# Fitting a minibinder to a periplasmic heavy metal sensor

The binder covered a mostly helical surface of a periplasmic heavy metal sensor from a Syntrophobacteraceae bacterium, where leucines and other hydrophobic side chains lay among arginines, lysines and a few acidic residues. All structures and effects on binding here came from a predictive model's assessment of the interface, and none was measured.

Target sequence: MITRRVTTMVMALCLLGSGVFVTNLWAAHGGEGVGGLGFLRTLLELKLSDDQQGRLLAVLDRYEAAMKAQRLTLIAARKQLAGLIRQDTFDEAALRTASRNLSSAQEELAVLRARMFHDAMSVLTPDQQEKIKAKIAKRMQRLRNRVLDLNTSGEQS

Starting binder, 88 residues: SDELLSDLVKSFRESENFSEGQAKLVEATKGMSLKEAIDLVHEVAEATVEESAEEAAKDGEEFTEEDAEDIIDALAEAAMEIIKAKLA

Here is the predicted structure of the unmutated complex.
Amino acid sequence: MITRRVTTMVMALCLLGSGVFVTNLWAAHGGEGVGGLGFLRTLLELKLSDDQQGRLLAVLDRYEAAMKAQRLTLIAARKQLAGLIRQDTFDEAALRTASRNLSSAQEELAVLRARMFHDAMSVLTPDQQEKIKAKIAKRMQRLRNRVLDLNTSGEQS
Amino acid sequence: SDELLSDLVKSFRESENFSEGQAKLVEATKGMSLKEAIDLVHEVAEATVEESAEEAAKDGEEFTEEDAEDIIDALAEAAMEIIKAKLA
């Protein structure tokens, strides 16, 4: 009985977590999101002038080292918390400190992404900015429609 | 190719802090156009997230949004390096 309930729960979490989670995260960071791969790809699809390319390069130069350092800090903070959770002893003070460090690292990375996004958008003309916003909105609509189709047609519906 | 994609995904999944995957991806894209390179970066990111989630599920482990974000951030970092190299 317990084995079947655990297996069913794991399978449900895998279907919901891997499918829906990946789609939402990809939309937020990789495909359509602010400051992620989707934004960079969309930015390069515009026909940027030589001056705009130079200014974009300067934006990337400004943020690259800080973004890398903060990414590594975030990964280390997450590993630290995970290790404290998995150890044999329960250390509440260490867990609370590690949790706060993780939250601070997440905040700093989010702020860096937002700053880079705003600096990169400022390279663009207002018309180019509207084109990017329209492409993002269109991609988000396609993702919303796909999620609706998965939910209504589903595995069995 | 499928072999290149599979090798890159493996490198990202197996390297500490994704460093080997990033280095291999930057090297693999040197002969590509900027568009081709960024398309490959997106493909690697998607496949790495999907395969990591599938393997975690097989092991009964949780694959979180934060785990996927770590992968996506590492791919964005490689993308920034690739873009800089090709625009310079």

At the start, binder helix 3 lay against target L37, R41 and L44. Helix 4 ran along the target from R78 to L57 and also reached R113, while the loop carrying binder N17 and F18 sat by target L72 and I75. Each trial mutated the best design so far, the incumbent, and its mutations were carried forward only if it ranked better.

## Trial 1

I38M, V41T, H42E and E69Q together were predicted to stabilize the complex, and the variant became the incumbent. In helix 3, H42 had hydrogen-bonded to the backbone of target L37; the glutamate instead formed salt bridges with target R41 and R139. M38 kept target R41 and extended to L44, while T41 stayed on target L37. In helix 4, Q69 gave up a salt bridge to target R113. The new charge pairing and longer hydrophobic reach may have outweighed that loss, though their contributions could not be separated.

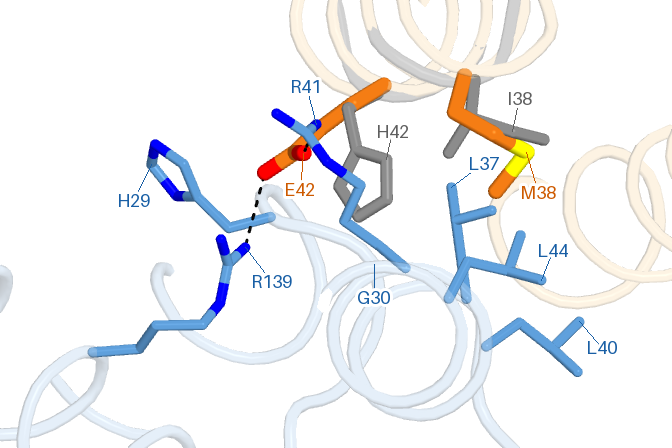
H42E and I38M near target L37, R41, L44 and R139, with old side chains in gray, new ones in orange and target residues in blue. Each close-up shows one of several predicted models, with close polar atoms joined by dashes; the text follows the consensus of the predictions, so the two can differ.

## Trial 2

With E43K, G60D, Q69E and I72F, the design ranked about the same, so the incumbent stayed. I72 in helix 4 had only grazed the target, whereas the phenylalanine settled against target L25, A28, H29 and L37. The restored E69 did not recover its salt bridge, and positions 43 and 60 made no lasting contact. The added packing brought no net predicted gain.

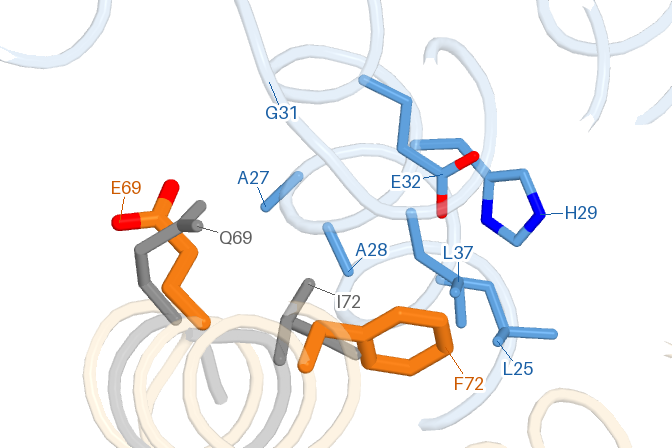
I72F and Q69E beside target L25, A27, A28, H29 and L37.

## Trial 3

The modelled interaction got far weaker with Q22E, E50L, D70N and D73E. In helix 4, N70 kept only a hydrogen bond to target R78, where the aspartate had made a salt bridge and rested on target I75. E73 still paired with target R113 but left R71. The binder shifted, with E22 pairing with target K68 and R71, and L50 touching target M11 and L15. Those additions apparently could not offset the disturbed fit.

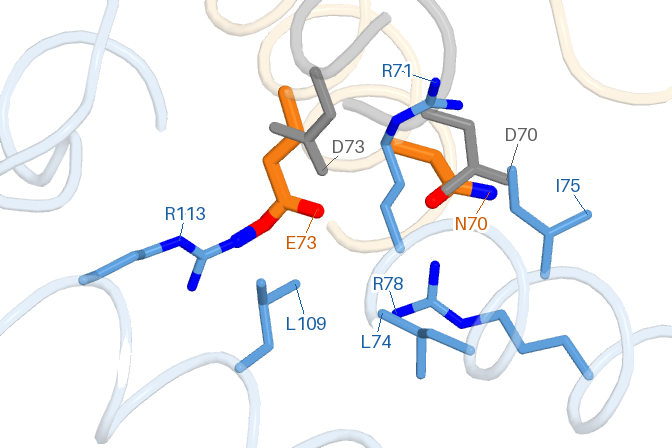
D73E and D70N with target R71, I75, R78 and R113.

## Trial 4

E66Q, D70I and I72V left predicted binding essentially unchanged and were not kept. I70 traded the aspartate's salt bridge for packing against target L74, I75 and R78, and binder D67 took over the pairing with that arginine. Q66 hydrogen-bonded to target R78 and reached L74 and Q106, while V72 remained peripheral. This patch seemed to tolerate a hydrophobic residue at binder position 70.

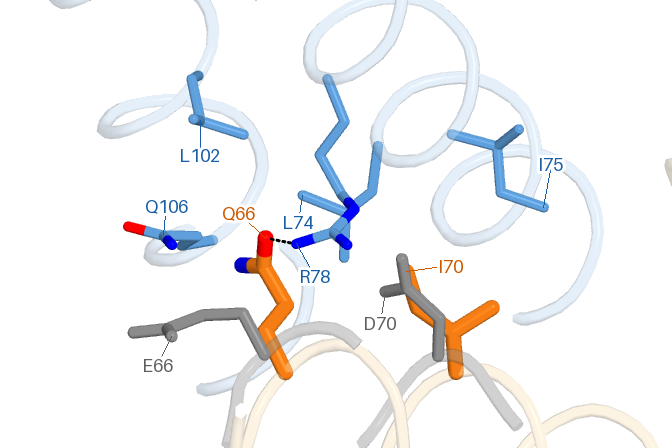
D70I and E66Q among target L74, I75, R78, L102 and Q106.

## Trial 5

The variant carrying A53L, L75V and K84S was predicted to bind more weakly. K84, near the end of helix 4, had laid its aliphatic stem on target L57 and L60 and paired its amine with target D61 and E64. Serine, short and uncharged, only brushed the leucines. That loss was the likeliest explanation, since V75 gained packing on target L37 and position 53 stayed off the interface.

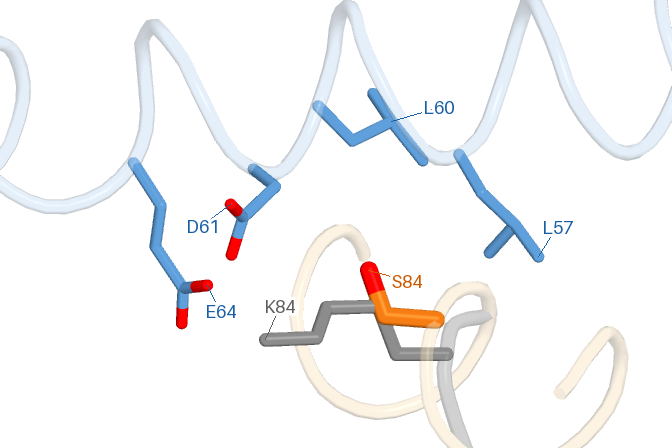
K84S opposite target L57, L60, D61 and E64.

## Trial 6

Q22Y, D39Y and E46D ranked worse than the incumbent. Tyrosine at 39 in helix 3 removed the salt bridge to target R41 and found no replacement, and binder A76 lost its contact with target L37. Y22 only skimmed target E64, while neither acid at 46 engaged the target steadily. The lost charge pair probably contributed.

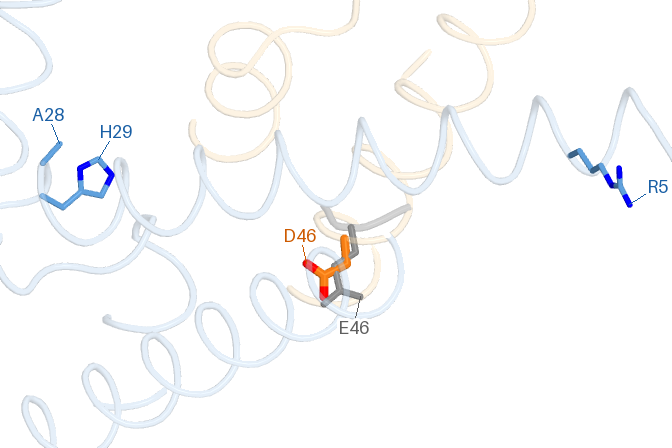
E46D with target R5, A28 and H29.

## Trial 7

By the model, E42A, E43L, E46I and E81K made the design far less likely to bind. No reliable placement emerged, so new contacts could not be read. In the incumbent, E42 had paired with target R41 and R139, E81 had sat near the like-charged target E64, and E43 and E46 had lacked steady partners. Stripping so much negative charge may have suited this arginine-rich surface poorly.

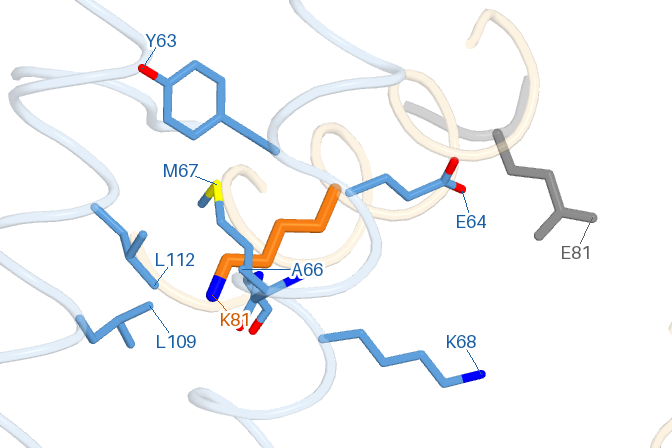
E81K, with the variant superposed on the earlier design's pose, near target E64, M67 and K68.

## Trial 8

N17D, E50K, E65P and I72V made no appreciable difference to the ranking, and the incumbent remained. In the loop, D17 preserved the contact with target L72 and the hydrogen bond to R71, as one might expect of a bond involving backbone. P65 lost the glutamate's contact with target T23, V72 nestled against target A27, A28 and G30, and position 50 stayed free.

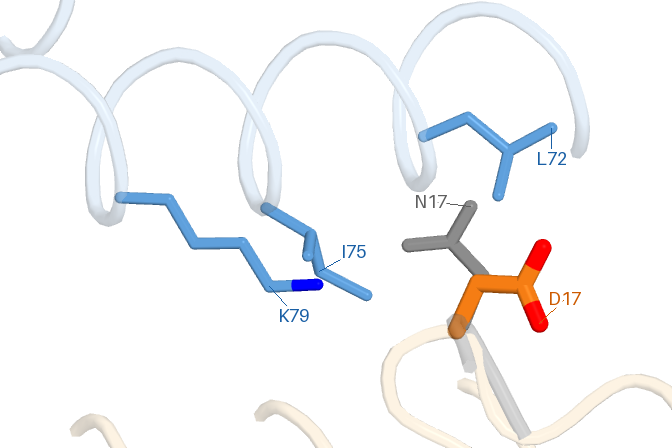
N17D beside target L72, I75 and K79.

## Trial 9

E54D, D70Q, D73K and A76S were predicted to destabilize the complex. Reversing the charge at 73, midway along helix 4, broke the salt bridge to target R113, although the lysine lay against target R71 and L109. Q70 ceded its pairing with target R78 to binder D67, S76 hydrogen-bonded to the backbone of target L37, and position 54 made no steady contact. A lysine placed among arginines was a plausible cause.

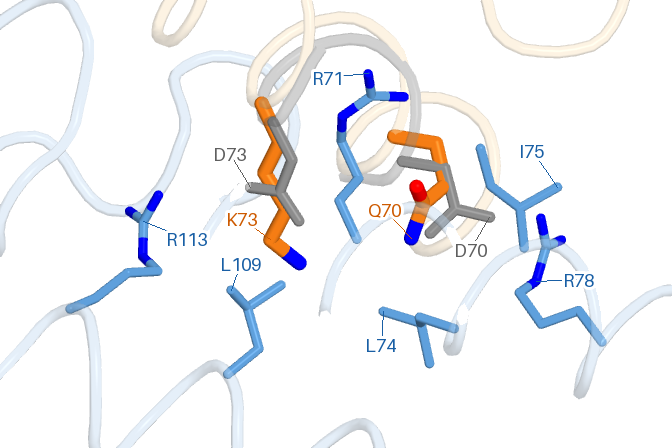
D73K and D70Q facing target R71, L74, I75, R78, L109 and R113.

## Trial 10

The modelled interaction was about as strong with E42F, E50K and E65P, which were not retained. F42 replaced the salt bridges to target R41 and R139 with packing on L37, G38 and R41. P65 again let go of target T23, and K50 found no partner. An aromatic ring lying along the arginine may have compensated for the missing charge.

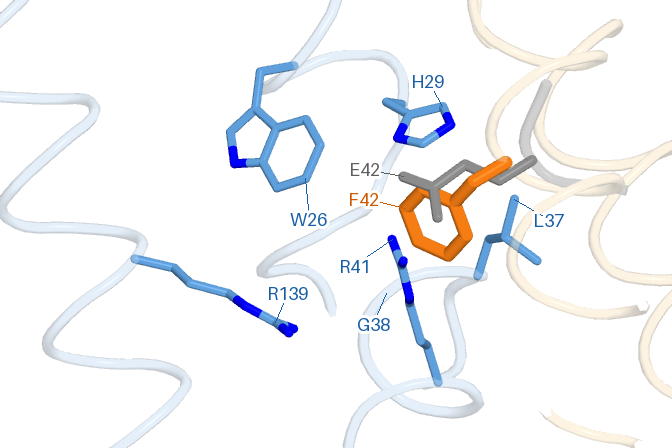
E42F near target L37, G38, R41 and R139.

## Trial 11

Predicted binding weakened with D39S, V44L, E54D and A74G. S39 lost the salt bridge to target R41, G74 lost most of the alanine's contact with target R71, and the binder moved. Binder L44 stayed off the interface, and D54 just brushed target T3. The result echoed trial 6 at position 39, though glycine could also have loosened helix 4.

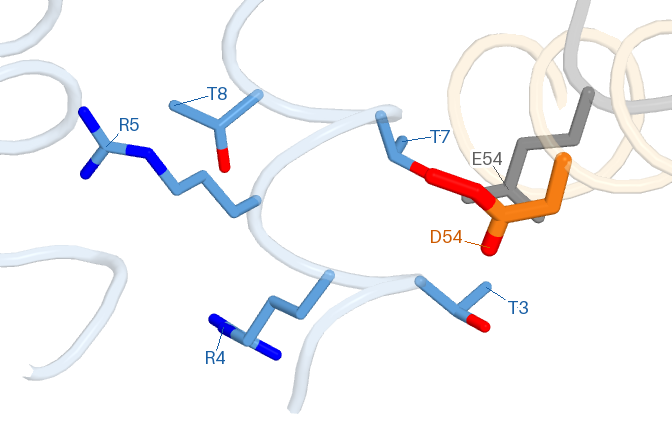
E54D alongside target T3, R4 and R5.

## Trial 12

A45I, E50Q, A68I and E77Y ranked far worse. The model could not place this variant with confidence, leaving only the old contacts as clues. E77 in helix 4 had rested on target K68 and formed a salt bridge with R71, which tyrosine cannot reproduce. The other positions had little or no target contact, but replacing alanines with isoleucines might have strained the binder's own fold.

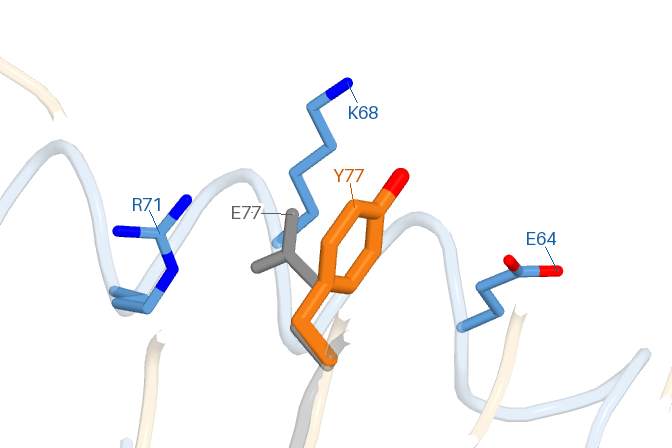
E77Y, with the variant overlaid on the earlier design's pose, beside target E64, K68 and R71.

## Trial 13

With N17D, E66I and D70I, the design was predicted to bind more tightly and became the new incumbent. E66 had leaned on target R78; the isoleucine instead reached target L74, L102 and Q106. One helical turn away, I70 covered target L74, I75 and R78, while binder D67 took up the salt bridge that D70 had made. D17 kept the backbone hydrogen bond to target R71.

N17D and D70I had each appeared in neutral trials, so the paired isoleucines may have worked together to bury this hydrophobic patch. No variant tested E66I alone, however.

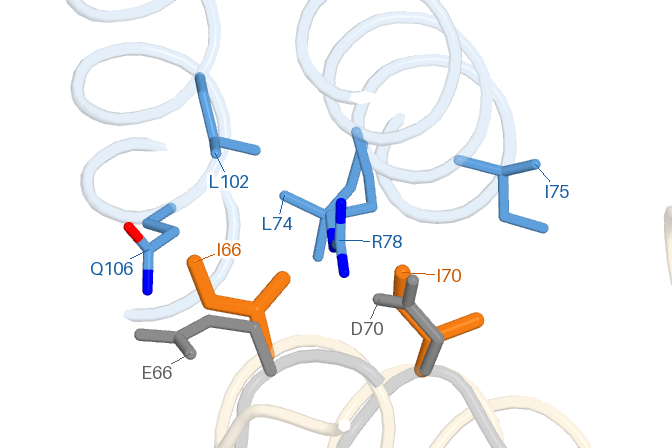
D70I and E66I against target L74, I75, R78, L102 and Q106.

## Trial 14

A68L, A74D and K84R were predicted to destabilize the complex severely. L68 moved from target N24 to L25 and W26, and D74 gained a salt bridge with target R71. R84 still paired with target D61 and E64 but left L60. The binder shifted, and its D17 lost the hydrogen bond to target R71. The local contacts did not explain so large a drop, though bulkier residues at the alanine sites may have displaced helix 4.

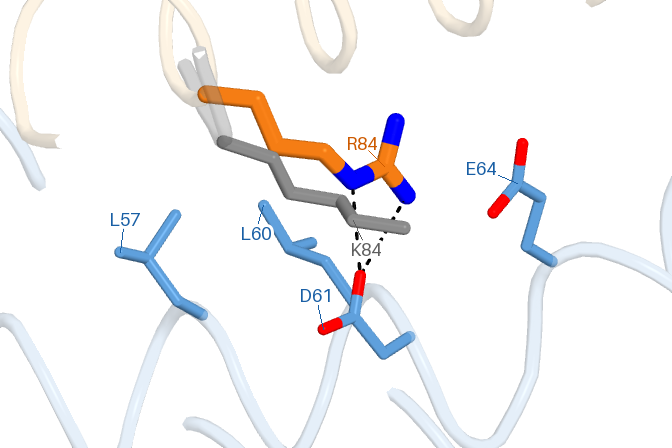
K84R with target L57, L60, D61 and E64.

## Trial 15

T41V, I66D, D67E and E77D gave a much weaker modelled interaction. D66 lost the isoleucine's packing on target L74, L102 and Q106, and the pose changed. V41 still touched target L37, while E67 and D77 kept their salt bridges to target R78 and R71, respectively. A carboxylate is costly to bury among leucines, which made position 66 a suspect, although the altered lengths of the other acids could also have mattered.

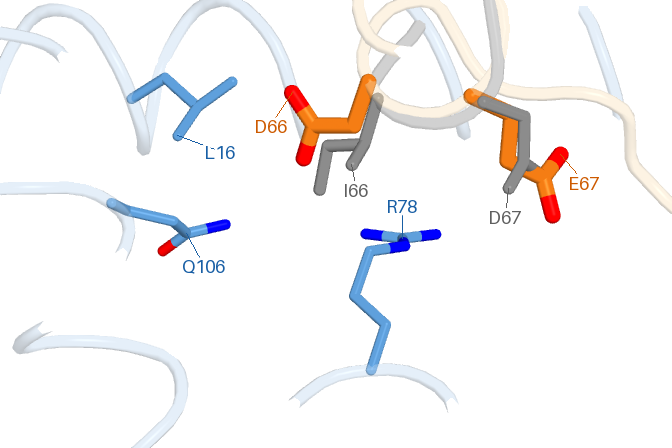
I66D and D67E, with the old binder superposed on the new pose, near target L16, R78 and Q106.

## Trial 16

The model judged the design less likely to bind with E42F, E65P, I66Q and I70T. Q66 only grazed target R78 and Q106, and T70 kept target I75 and hydrogen-bonded to R78 but left L74. In the shifted pose, F42 again exchanged salt bridges for packing, and P65 met target F21 and L25. Because E42F and E65P had been tolerated in trial 10, the lost isoleucines seemed the likelier cause.

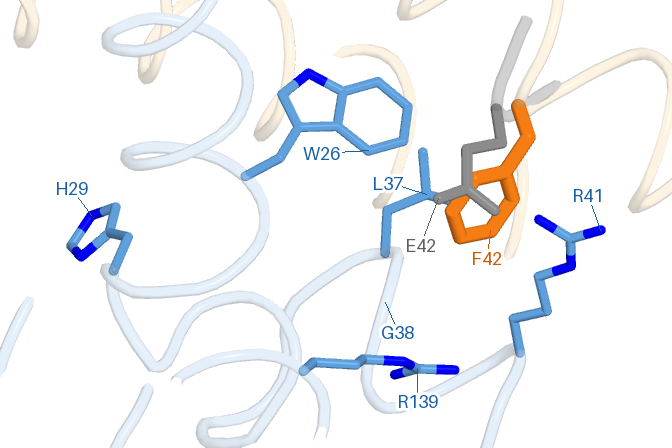
E42F amid target W26, H29, L37, G38, R41 and R139.

## Trial 17

E42A, E77R and I83L ranked far worse than the incumbent. A42 still touched target R41 but could form no salt bridges, and R77 put a positive charge beside target R71, formerly the glutamate's partner. Near the end of helix 4, L83 held target L60 but lost L40 and L44, and the binder shifted. Repulsion and poorer packing could both have contributed.

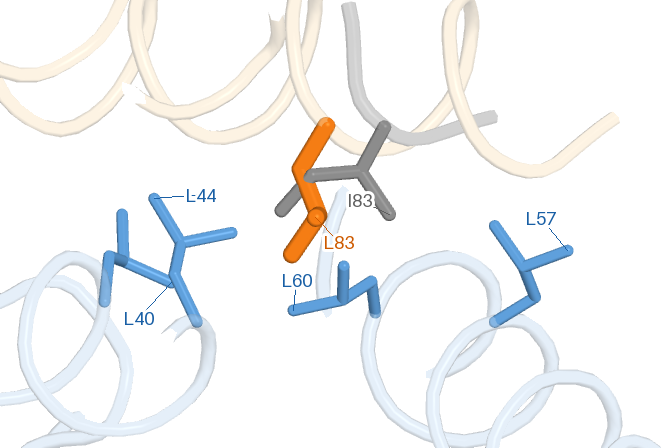
I83L among target L40, L44, L57 and L60.

## The best design

The trial 13 variant was the best overall and ranked better than the start, with a confidently predicted interface. It carried I38M, V41T, H42E and E69Q from trial 1, plus N17D, E66I and D70I.

Final binder: SDELLSDLVKSFRESEDFSEGQAKLVEATKGMSLKEAMDLTEEVAEATVEESAEEAAKDGEEFTEIDAQIIIDALAEAAMEIIKAKLA

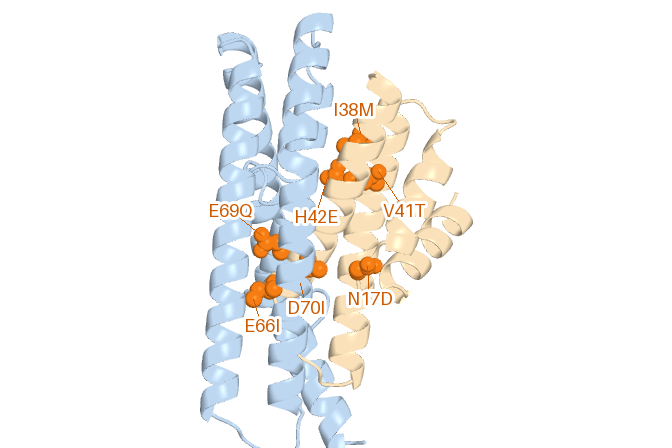
The whole final complex, with the target in pale blue, the binder in pale orange and side chains that differ from the start as orange spheres.

## What this target wants from a binder

The predictions favored hydrophobic side chains on the target's leucine patches, with acids meeting the arginines around them. Since mutations always came in groups, each positional preference remains an inference.

Helix 4 carried most of the interface. The favored arrangement put isoleucines at binder 66 and 70 over target L74, I75 and L102, and acids at 67, 73 and 77 against target R78, R113 and R71, respectively. Binder I83 covered target L40, L44 and L60, and K84 supplied both a greasy stem and a charge for target D61 and E64. On helix 3, the predictions favored M38 against target L44 and an acid at 39 for target R41. Position 42 did well as glutamate, with phenylalanine apparently tolerated.

Lower-ranked designs suggested avoiding positive charge at binder 73 or 77, loss of the acid at 39, alanine at 42, serine at 84, and polar replacements for the paired isoleucines. Every variant that replaced the alanines at 68, 74 or 76 also ranked worse. Extra contacts alone did not ensure tighter predicted binding, and every variant that shifted the pose fell behind its incumbent.